# Side-chain requirements of a nanobody against cytidine deaminase

The starting design is a nanobody that lays its CDR3 loop along a strand of a cytidine deaminase from Eubacteriales, while its framework covers the target's N-terminal helix. All structures and binding effects described here are computed predictions, not measurements.

Target sequence: MTPEELIAAARKAQNNSYSPYSQFKVGAALLTDGGNIYTGVNVENASFGLTVCAERVAIFNAISNGEKDFSAIAITGDHKGYTYPCGACLQVLAEFSPQIKILLTDENDNYQEYYLKDLLPQLFSLENQEVNI

Starting nanobody, numbered sequentially along the chain: QVQLQESGGGLVQAGGSLRLSCAASGSTFNIFIMGWYRQAPGKQRELVAAIKDDLTARYANSVKGRFTISRDNAANTVYLQMNSLKPEDTAVYYCIVLQELTPMLMRLYWGQGTQVTVSS

In silico complex, binder last:
């Protein structure tokens, strides 16, 4: 796994963010087992409930292109401090790759590695109780 | 597809120098990052140095001041000049390339690796 290159991919994609309401650009880069990296950016809407986060854009991009299994996702932001995924993004990631590694980055591309279960531990009990896709 | 050909590895005495080269061939459009990783026996693969298409370079702390990365964009070739080599630099060195296929899709390529051995 290549954390620095995945982060660089997310950072480059971030420039395409549509974030006129928050002024907070977010990039995401999703690594497949085959070495393809699918990127996404936040796409905001005036109705904030219709905003799609960078992580979801990246995974929807990959799924729409026929990908099935993902090993890591890097998340970047253009403001100071680490950029964390929200619970909705974690839930969507968990639908497809519950063991995914998540790279959280700060403004200087320092990073911390987590497994999804470390950020949303109750998710595993939902999978044990729910019908599969 | 991009193919990577590494060269320049070998055996050298501590304090010596080596220069690694990696040429990318095939469909070499939009090569965003070229770089080097290394893996010593029993250790995880680690970044050594990487260089973007704008020539911005990044180095692992363990090699700063001793190693210099450069790239020739016209030749799609990356170089690693390794000076003041130490026995702990002994590893297989792998070339990497990150290619931007579209704004929303990139592809990472790995070389086969070249052995660097630094004897004391």
């Amino acid at each position: 796994m290549t954390p620095e290159e995945l982060i660089a991919a997310a950072r480059k994609a971030q420039n395409n963010s549509y974030s006129p309401y928050s002024q907070f650009k977010v990039g995401a880069a999703l690594l497949t087992d085959g070495g393809n990296i699918y990127t996404g950016v936040n796409v905001e809407n005036a109705s904030f409930g219709l905003t799609v986060c960078a992580e979801r854009v990246a995974i929807f991009n990959a799924i729409s292109n026929g990908e099935k299994d993902f090993s890591a996702i890097a998340i970047t932001g253009d403001h100071k401090g680490y950029t964390y995924p929200c619970g909705a993004c974690l839930q969507v990631l968990a639908e497809f790759s519950p063991q995914i590694k998540i790279l959280l980055t700060d403004e200087n591309d320092n990073y911390q590695e987590y497994y999804l279960k470390d950020l949303l531990p109750q998710l595993f009990s939902l999978e044990n109780q729910e019908v599969n896709i | 597809q991009v193919q990577l050909q590494e060269s320049g590895g070998g055996l050298v005495q501590a304090g010596g120098s080596l220069r690694l080269s990696c040429a990318a061939s095939g469909s070499t459009f939009n090569i965003f990052i070229m770089g080097w990783y290394r893996q010593a026996p029993g250790k995880q693969r680690e970044l050594v140095a990487a260089i973007k298409d704008d020539l911005t370079a990044r180095y692992a702390n363990s090699v700063k001041g001793r190693f210099t990365i450069s790239r020739d964009n016209a030749a799609n070739t990356v170089y690693l000049q390794m000076n003041s080599l130490k026995p702990e630099d002994t590893a297989v060195y792998y070339c990497i390339v990150l290619q931007e296929l579209t704004p929303m899709l990139m592809r990472l390529y790995w070389g086969q690796g070249t052995q660097v051995t630094v004897s004391s």

The backbones of binder Met104, Met106 and Leu108 pair with those of target Thr39, Ile37 and Gly35, respectively. On the helix, target Glu5 is surrounded by binder Tyr37, Ile96 and Leu98, and target Lys12 forms a salt bridge with binder Glu100. Each mutant is made from, and compared with, the best design so far.

## CDR3 between the target's strand and helix

The first mutant combines isoleucine 33 to valine with leucine 105 to valine. Ile33, in CDR1, grazes target Glu5 and Ala8, while Leu105 rests against target Asn36 and Tyr38. The pair is predicted to be harmful. Val33 only brushes Glu5, and Val105 keeps Tyr38 but loses Asn36. Thinner coverage of the strand may outweigh a new hydrogen bond from the binder's Met104 backbone to target Thr39, although neither substitution is tested alone.

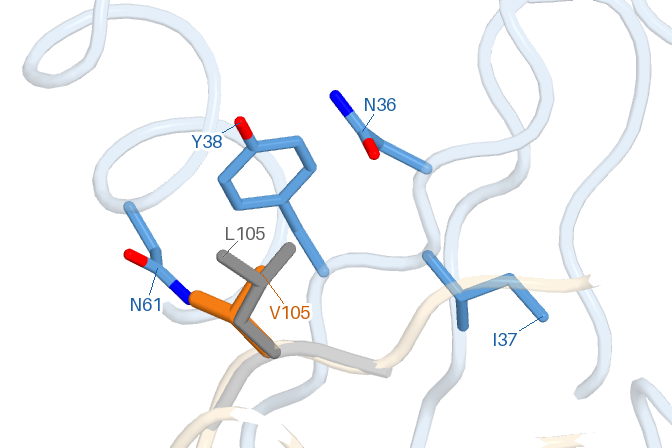
Leucine 105 to valine, with the old side chain gray, the new one orange and target Asn36, Ile37, Tyr38 and Asn61 blue. Each close-up shows one of several predicted models, with close polar atoms joined by dashes; some don't hold up in repeat predictions, and the text doesn't count them.

Arginine 107 to serine shortens a side chain that hydrogen bonds to target Asn36 and the backbone of target Gly34. The predicted effect is harmful. Serine retains the Asn36 bond but not the one to Gly34, suggesting that a small polar group only partly replaces arginine.

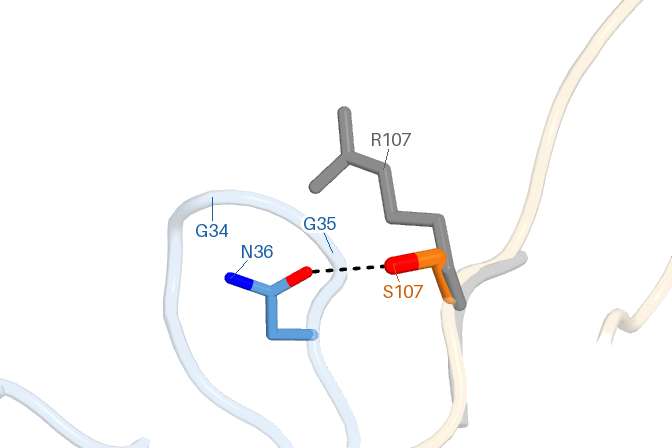
Arginine 107 to serine beside target Gly34, Gly35 and Asn36.

Leucine 98 to isoleucine moves the branch point of a side chain lying against target Glu5. It is predicted to be harmless, but offers no gain and is not kept. Ile98 and binder Met106 both pick up target Ile37, perhaps offsetting a lost hydrogen bond between binder Tyr37 and target Glu4.

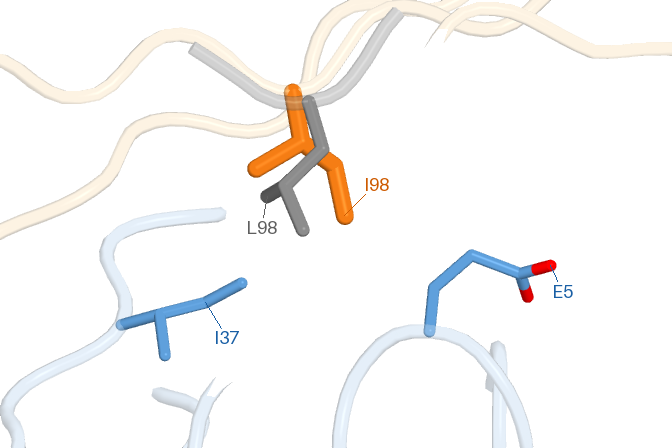
Leucine 98 to isoleucine near target Glu5 and Ile37.

Arginine 107 to valine again replaces the partner of target Gly34 and Asn36. This substitution is predicted to be very harmful, and the nanobody can no longer be placed reliably. Unlike serine, valine has no side-chain group that can hydrogen bond to Asn36, which may explain the larger penalty.

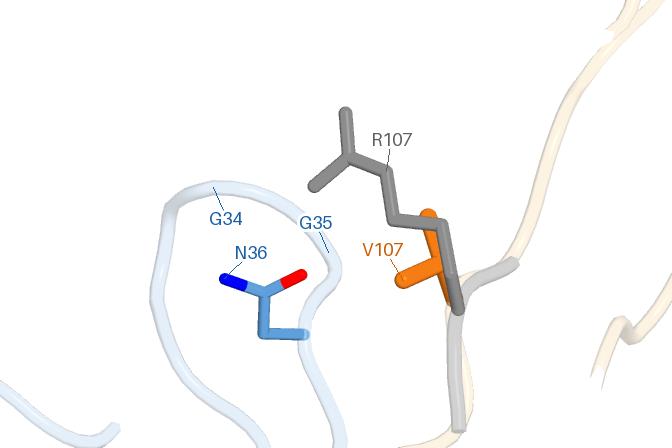
Arginine 107 to valine, overlaid on the earlier design's pose, with target Gly34, Gly35 and Asn36.

Methionine 106 to phenylalanine alters a side chain that reaches from the paired strand to Ala9 and Lys12 on the target helix. The change is predicted to be helpful, and the mutant becomes the best design so far. The ring keeps these contacts and adds packing against target Ile37 and Thr39, probably filling the space between helix and strand more completely. Binder Ile96 also gains target Thr2, and binder Leu108 gains Ile37, although binder Arg107 loses its bond to target Gly34.

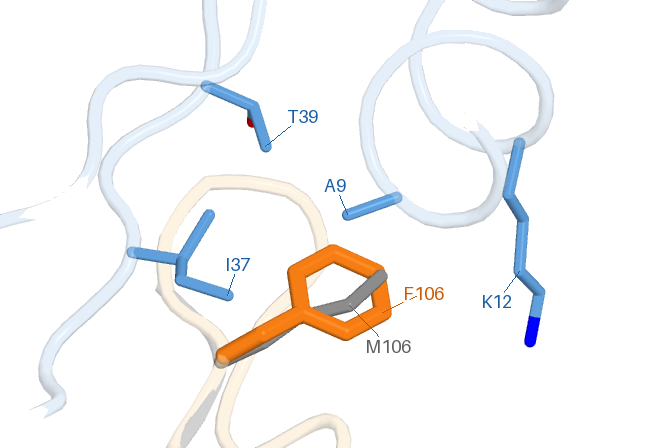
Methionine 106 to phenylalanine among target Ala9, Lys12, Ile37 and Thr39.

With Phe106 in place, isoleucine 96 to threonine accompanies methionine 104 to serine. Ile96 touches target Thr2 and Glu5, and the Met104 side chain lies on target Asn61. Together they are predicted to be harmless, and neither is retained. Thr96 trades its packing for a hydrogen bond to Glu5, and binder Leu108 leaves target Ile37. Ser104 gives up packing but preserves the backbone bonds to target Thr39 and Asn61, which may be this position's main contribution.

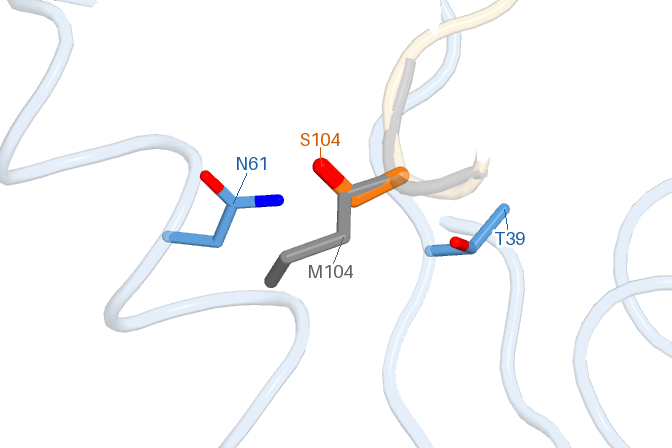
Methionine 104 to serine next to target Thr39 and Asn61.

## Along the N-terminal helix

Leucine 98 to aspartate and leucine 108 to arginine place charges at positions that both contact target Glu5. Leu108 also touches target Thr2 and Ile37. The combination is predicted to be harmful. Asp98 brings a negative charge close to Glu5, while Arg108 forms a salt bridge with that glutamate and meets target Met1 but loses the backbone bond to target Gly35. Nearby framework contacts also rearrange. Repulsion, lost pairing or both could be responsible.

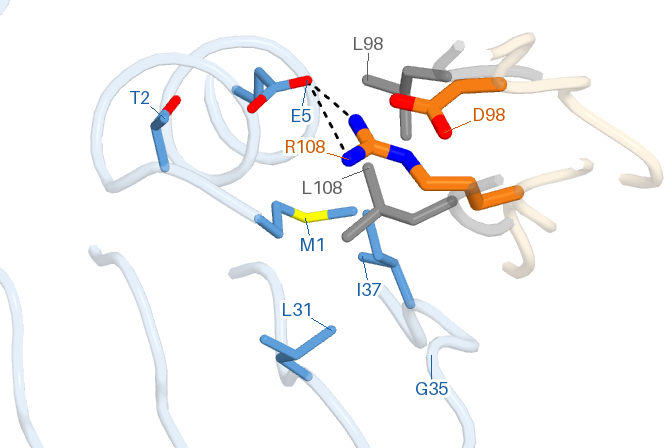
Leucine 98 to aspartate and leucine 108 to arginine around target Met1, Thr2, Glu5, Gly35 and Ile37.

Phenylalanine 106 to tyrosine adds a hydroxyl to the ring seated among target Ala9, Lys12, Ile37 and Thr39. In the prediction this is harmless, with no advantage, so Phe106 stays. Tyr106 and binder Glu100 stop packing against Lys12, but the ring's other contacts persist and binder Arg107 regains target Gly34. Either aromatic ring appears to fit.

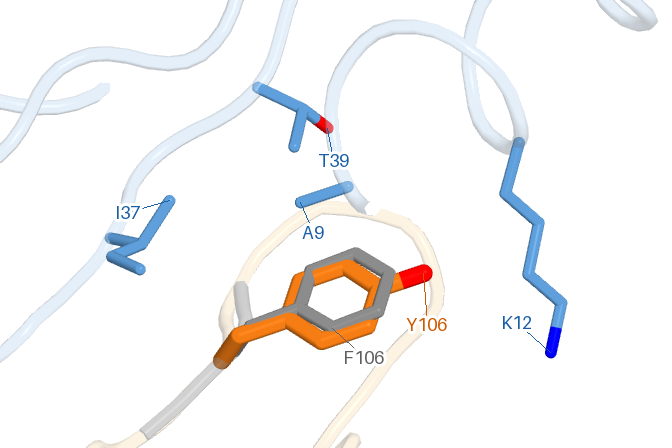
Phenylalanine 106 to tyrosine with target Ala9, Lys12, Ile37 and Thr39.

In CDR1, phenylalanine 32 to leucine is paired with isoleucine 33 to valine. Phe32 lies on target Ala8 and Lys12, whereas Ile33 only skims target Glu5 and Ala8. This mutant is predicted to be helpful, and both substitutions are carried forward. Leu32 keeps Ala8 alone, Val33 settles against Glu5, and binder Arg58 in CDR2 now touches target Asp109 and hydrogen bonds to its backbone. Smaller side chains may let this face sit closer, but their separate contributions are unknown.

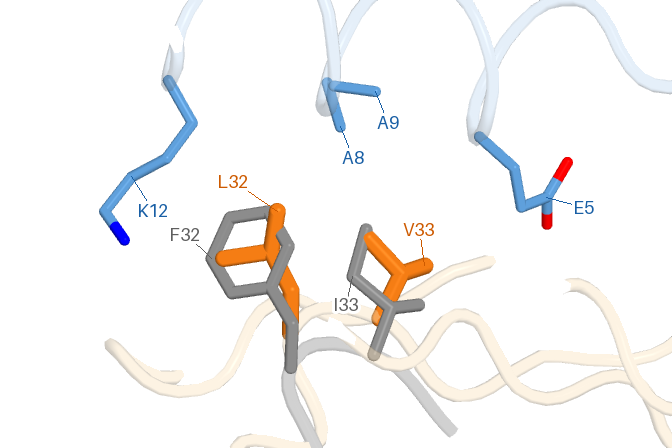
Phenylalanine 32 to leucine and isoleucine 33 to valine facing target Glu5, Ala8, Ala9 and Lys12.

Valine 33 to alanine trims the residue now resting on target Glu5. It is predicted to be harmless, leaving the best design so far unchanged. Ala33 makes no consistent contact with the target, so packing from this position seems dispensable.

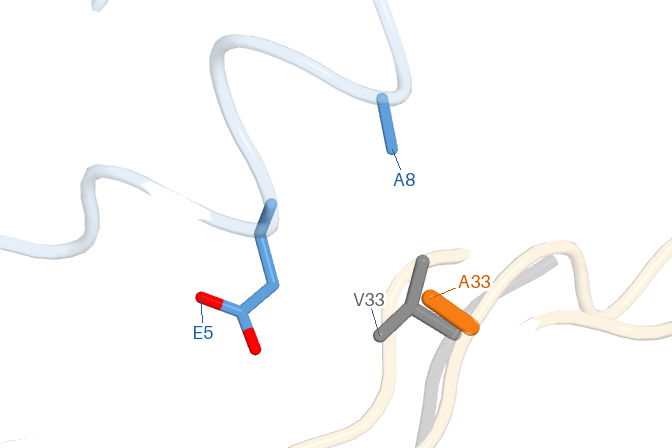
Valine 33 to alanine near target Glu5 and Ala8.

## The two sides of CDR3

Leucine 98 to isoleucine returns, now with leucine 105 to phenylalanine. Leu98 contacts target Glu5, and Leu105 covers target Asn36 and Tyr38. The prediction for this pair is harmful. Phe105 keeps the same partners and Ile98 adds target Ile37, while binder Leu108 exchanges packing on Glu5 for target Gly35. The contacts of the substituted residues do not explain the decline.

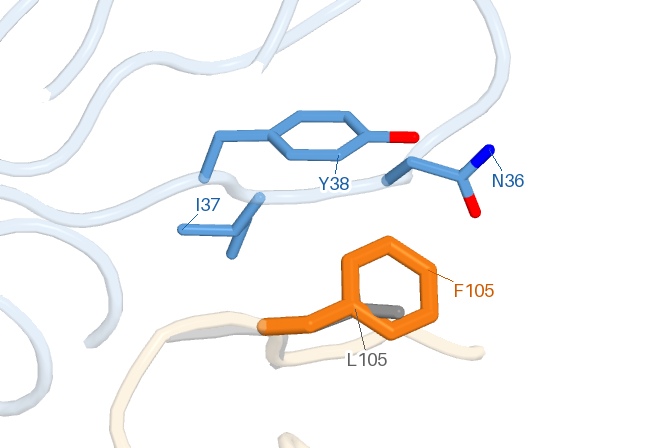
Leucine 105 to phenylalanine over target Asn36, Ile37 and Tyr38.

The next mutant carries leucine 98 to isoleucine alone, at the same contact with target Glu5. Although neutral in the starting design, it is now predicted to be harmful. Ile98 still touches Glu5, but binder Leu108 again moves its packing from Glu5 to target Gly35. The branched side chain may disturb its neighbour in this background, so Phe105 need not be the cause of the preceding result.

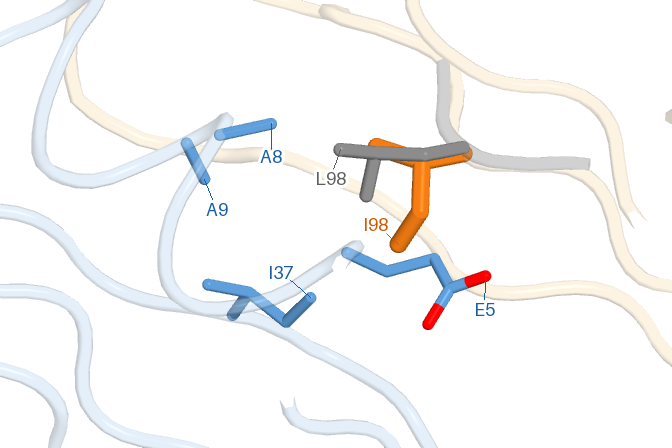
Leucine 98 to isoleucine with target Glu5, Ala8, Ala9 and Ile37.

Leucine 32 to phenylalanine, a reversion beside target Ala8, is combined with leucine 108 to alanine, which shortens the side chain spanning target Thr2, Glu5 and Ile37. The result is predicted to be strongly harmful. Phe32 regains target Lys12, but Ala108 touches only target Met1 and no longer pairs with target Gly35. Binder Val33 also loses Glu5, and binder Arg58 loses a salt bridge to target Glu4. Removing the leucine plausibly loosens the base of the loop, though the reversion may contribute.

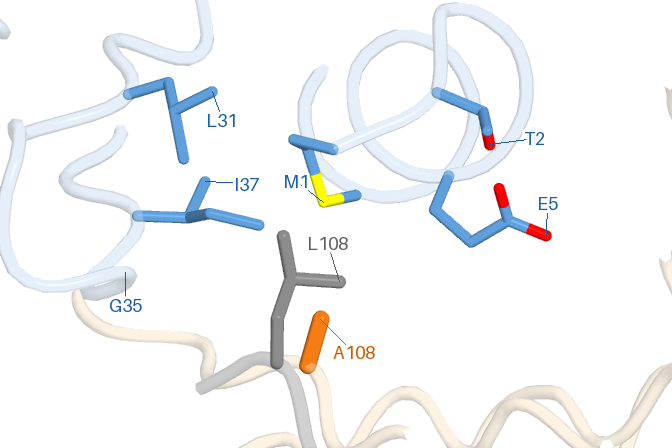
Leucine 108 to alanine among target Met1, Thr2, Glu5, Gly35 and Ile37.

Leucine 98 to proline and leucine 108 to arginine replace both leucines that flank target Glu5. They are predicted to be very harmful. Pro98 still contacts Glu5 and Arg108 forms a salt bridge with it, as binder Lys52 does with target Asp109. However, the backbone bond to target Gly35 disappears, binder Tyr37 leaves Glu5, and binder Leu47 leaves target Glu4. Proline may distort the loop, and both mutants containing Arg108 lack the Gly35 pairing.

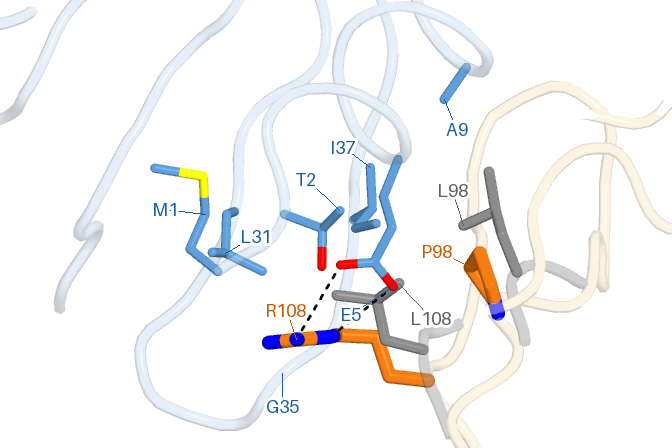
Leucine 98 to proline and leucine 108 to arginine near target Thr2, Glu5, Gly35 and Ile37.

Leucine 98 to histidine puts a polar ring where the leucine meets target Glu5. The predicted effect is severely harmful, with no dependable arrangement of the complex. There are thus no new contacts to interpret, but histidine may be too rigid or polar for this site.

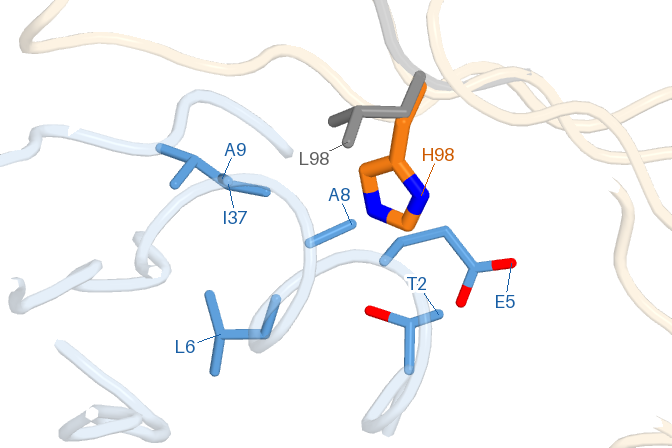
Leucine 98 to histidine, overlaid on the earlier design's pose, with target Glu5, Ala8, Ala9 and Ile37.

## The paired strand

Methionine 104 to isoleucine and arginine 107 to leucine alter both ends of the paired segment, where Met104 contacts target Thr39 and Asn61 and Arg107 bonds to target Gly34 and Asn36. This mutant is predicted to be highly harmful. The nanobody shifts, Ile104 keeps only its backbone bond to Thr39, Leu107 scarcely reaches Asn36, and binder Leu108 unpairs from target Gly35. Lost polarity at 107 would fit the valine result, but Ile104 may share the responsibility.

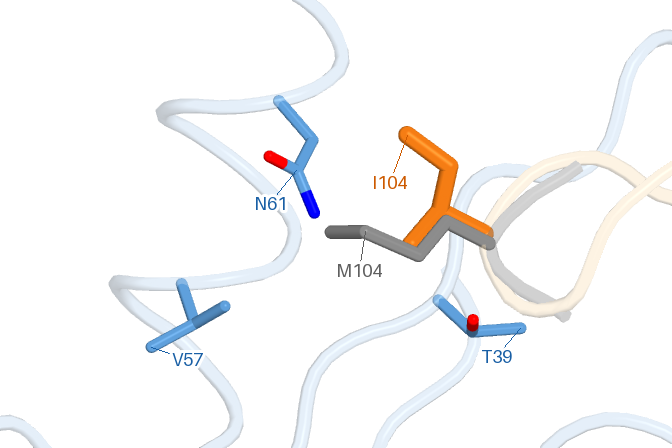
Methionine 104 to isoleucine beside target Thr39, Val57 and Asn61.

Phenylalanine 106 to isoleucine exchanges the ring contacting target Ala9, Lys12, Ile37 and Thr39 for a branched aliphatic group. It is predicted to be very harmful, and no reliable binding mode emerges. Since methionine and tyrosine are accommodated, the site probably needs reach and a suitable shape as well as hydrophobicity.

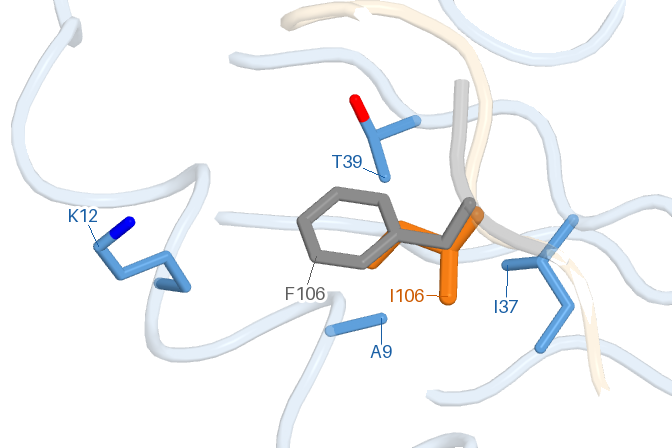
Phenylalanine 106 to isoleucine, overlaid on the earlier design's pose, with target Ala9, Lys12, Ile37 and Thr39.

## The interface as a whole

The best design overall carries phenylalanine 32 to leucine, isoleucine 33 to valine and methionine 106 to phenylalanine. Its interface is modelled with confidence, and its predicted binding is far better than that of the starting design.

Final sequence: QVQLQESGGGLVQAGGSLRLSCAASGSTFNILVMGWYRQAPGKQRELVAAIKDDLTARYANSVKGRFTISRDNAANTVYLQMNSLKPEDTAVYYCIVLQELTPMLFRLYWGQGTQVTVSS

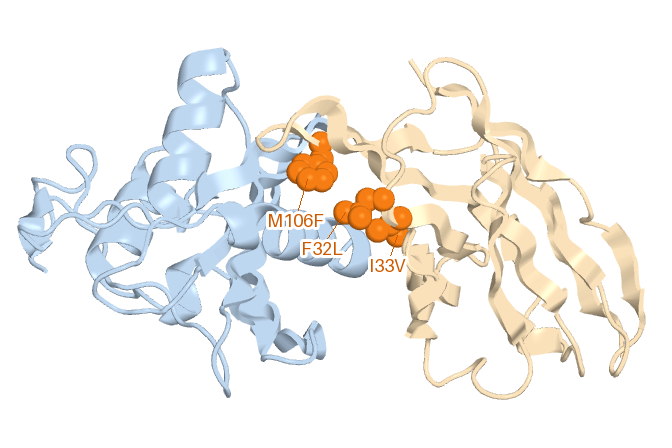
The final complex, with the target pale blue, the binder pale orange and side chains that differ from the start as orange spheres.

The predictions favor a binder whose CDR3 backbone pairs with target Gly35, Ile37 and Thr39, with an aromatic residue at 106 between strand and helix. They favor arginine at 107 for hydrogen bonding, and leucines at 98 and 108 beside target Glu5. Leucine at 105 is the safest choice, although its replacements are seen only in combination. In CDR1, leucine at 32 together with a small residue at 33 is preferred, while 96 and 104 tolerate small polar side chains.

The same predictions argue against isoleucine at 106, aliphatic residues at 107, histidine at 98 and, in the final background, isoleucine at 98. Combinations that replace Leu108 also fare poorly: even with a new salt bridge to target Glu5, no mutant that loses the backbone pairing with target Gly35 is predicted to bind as well as its parent.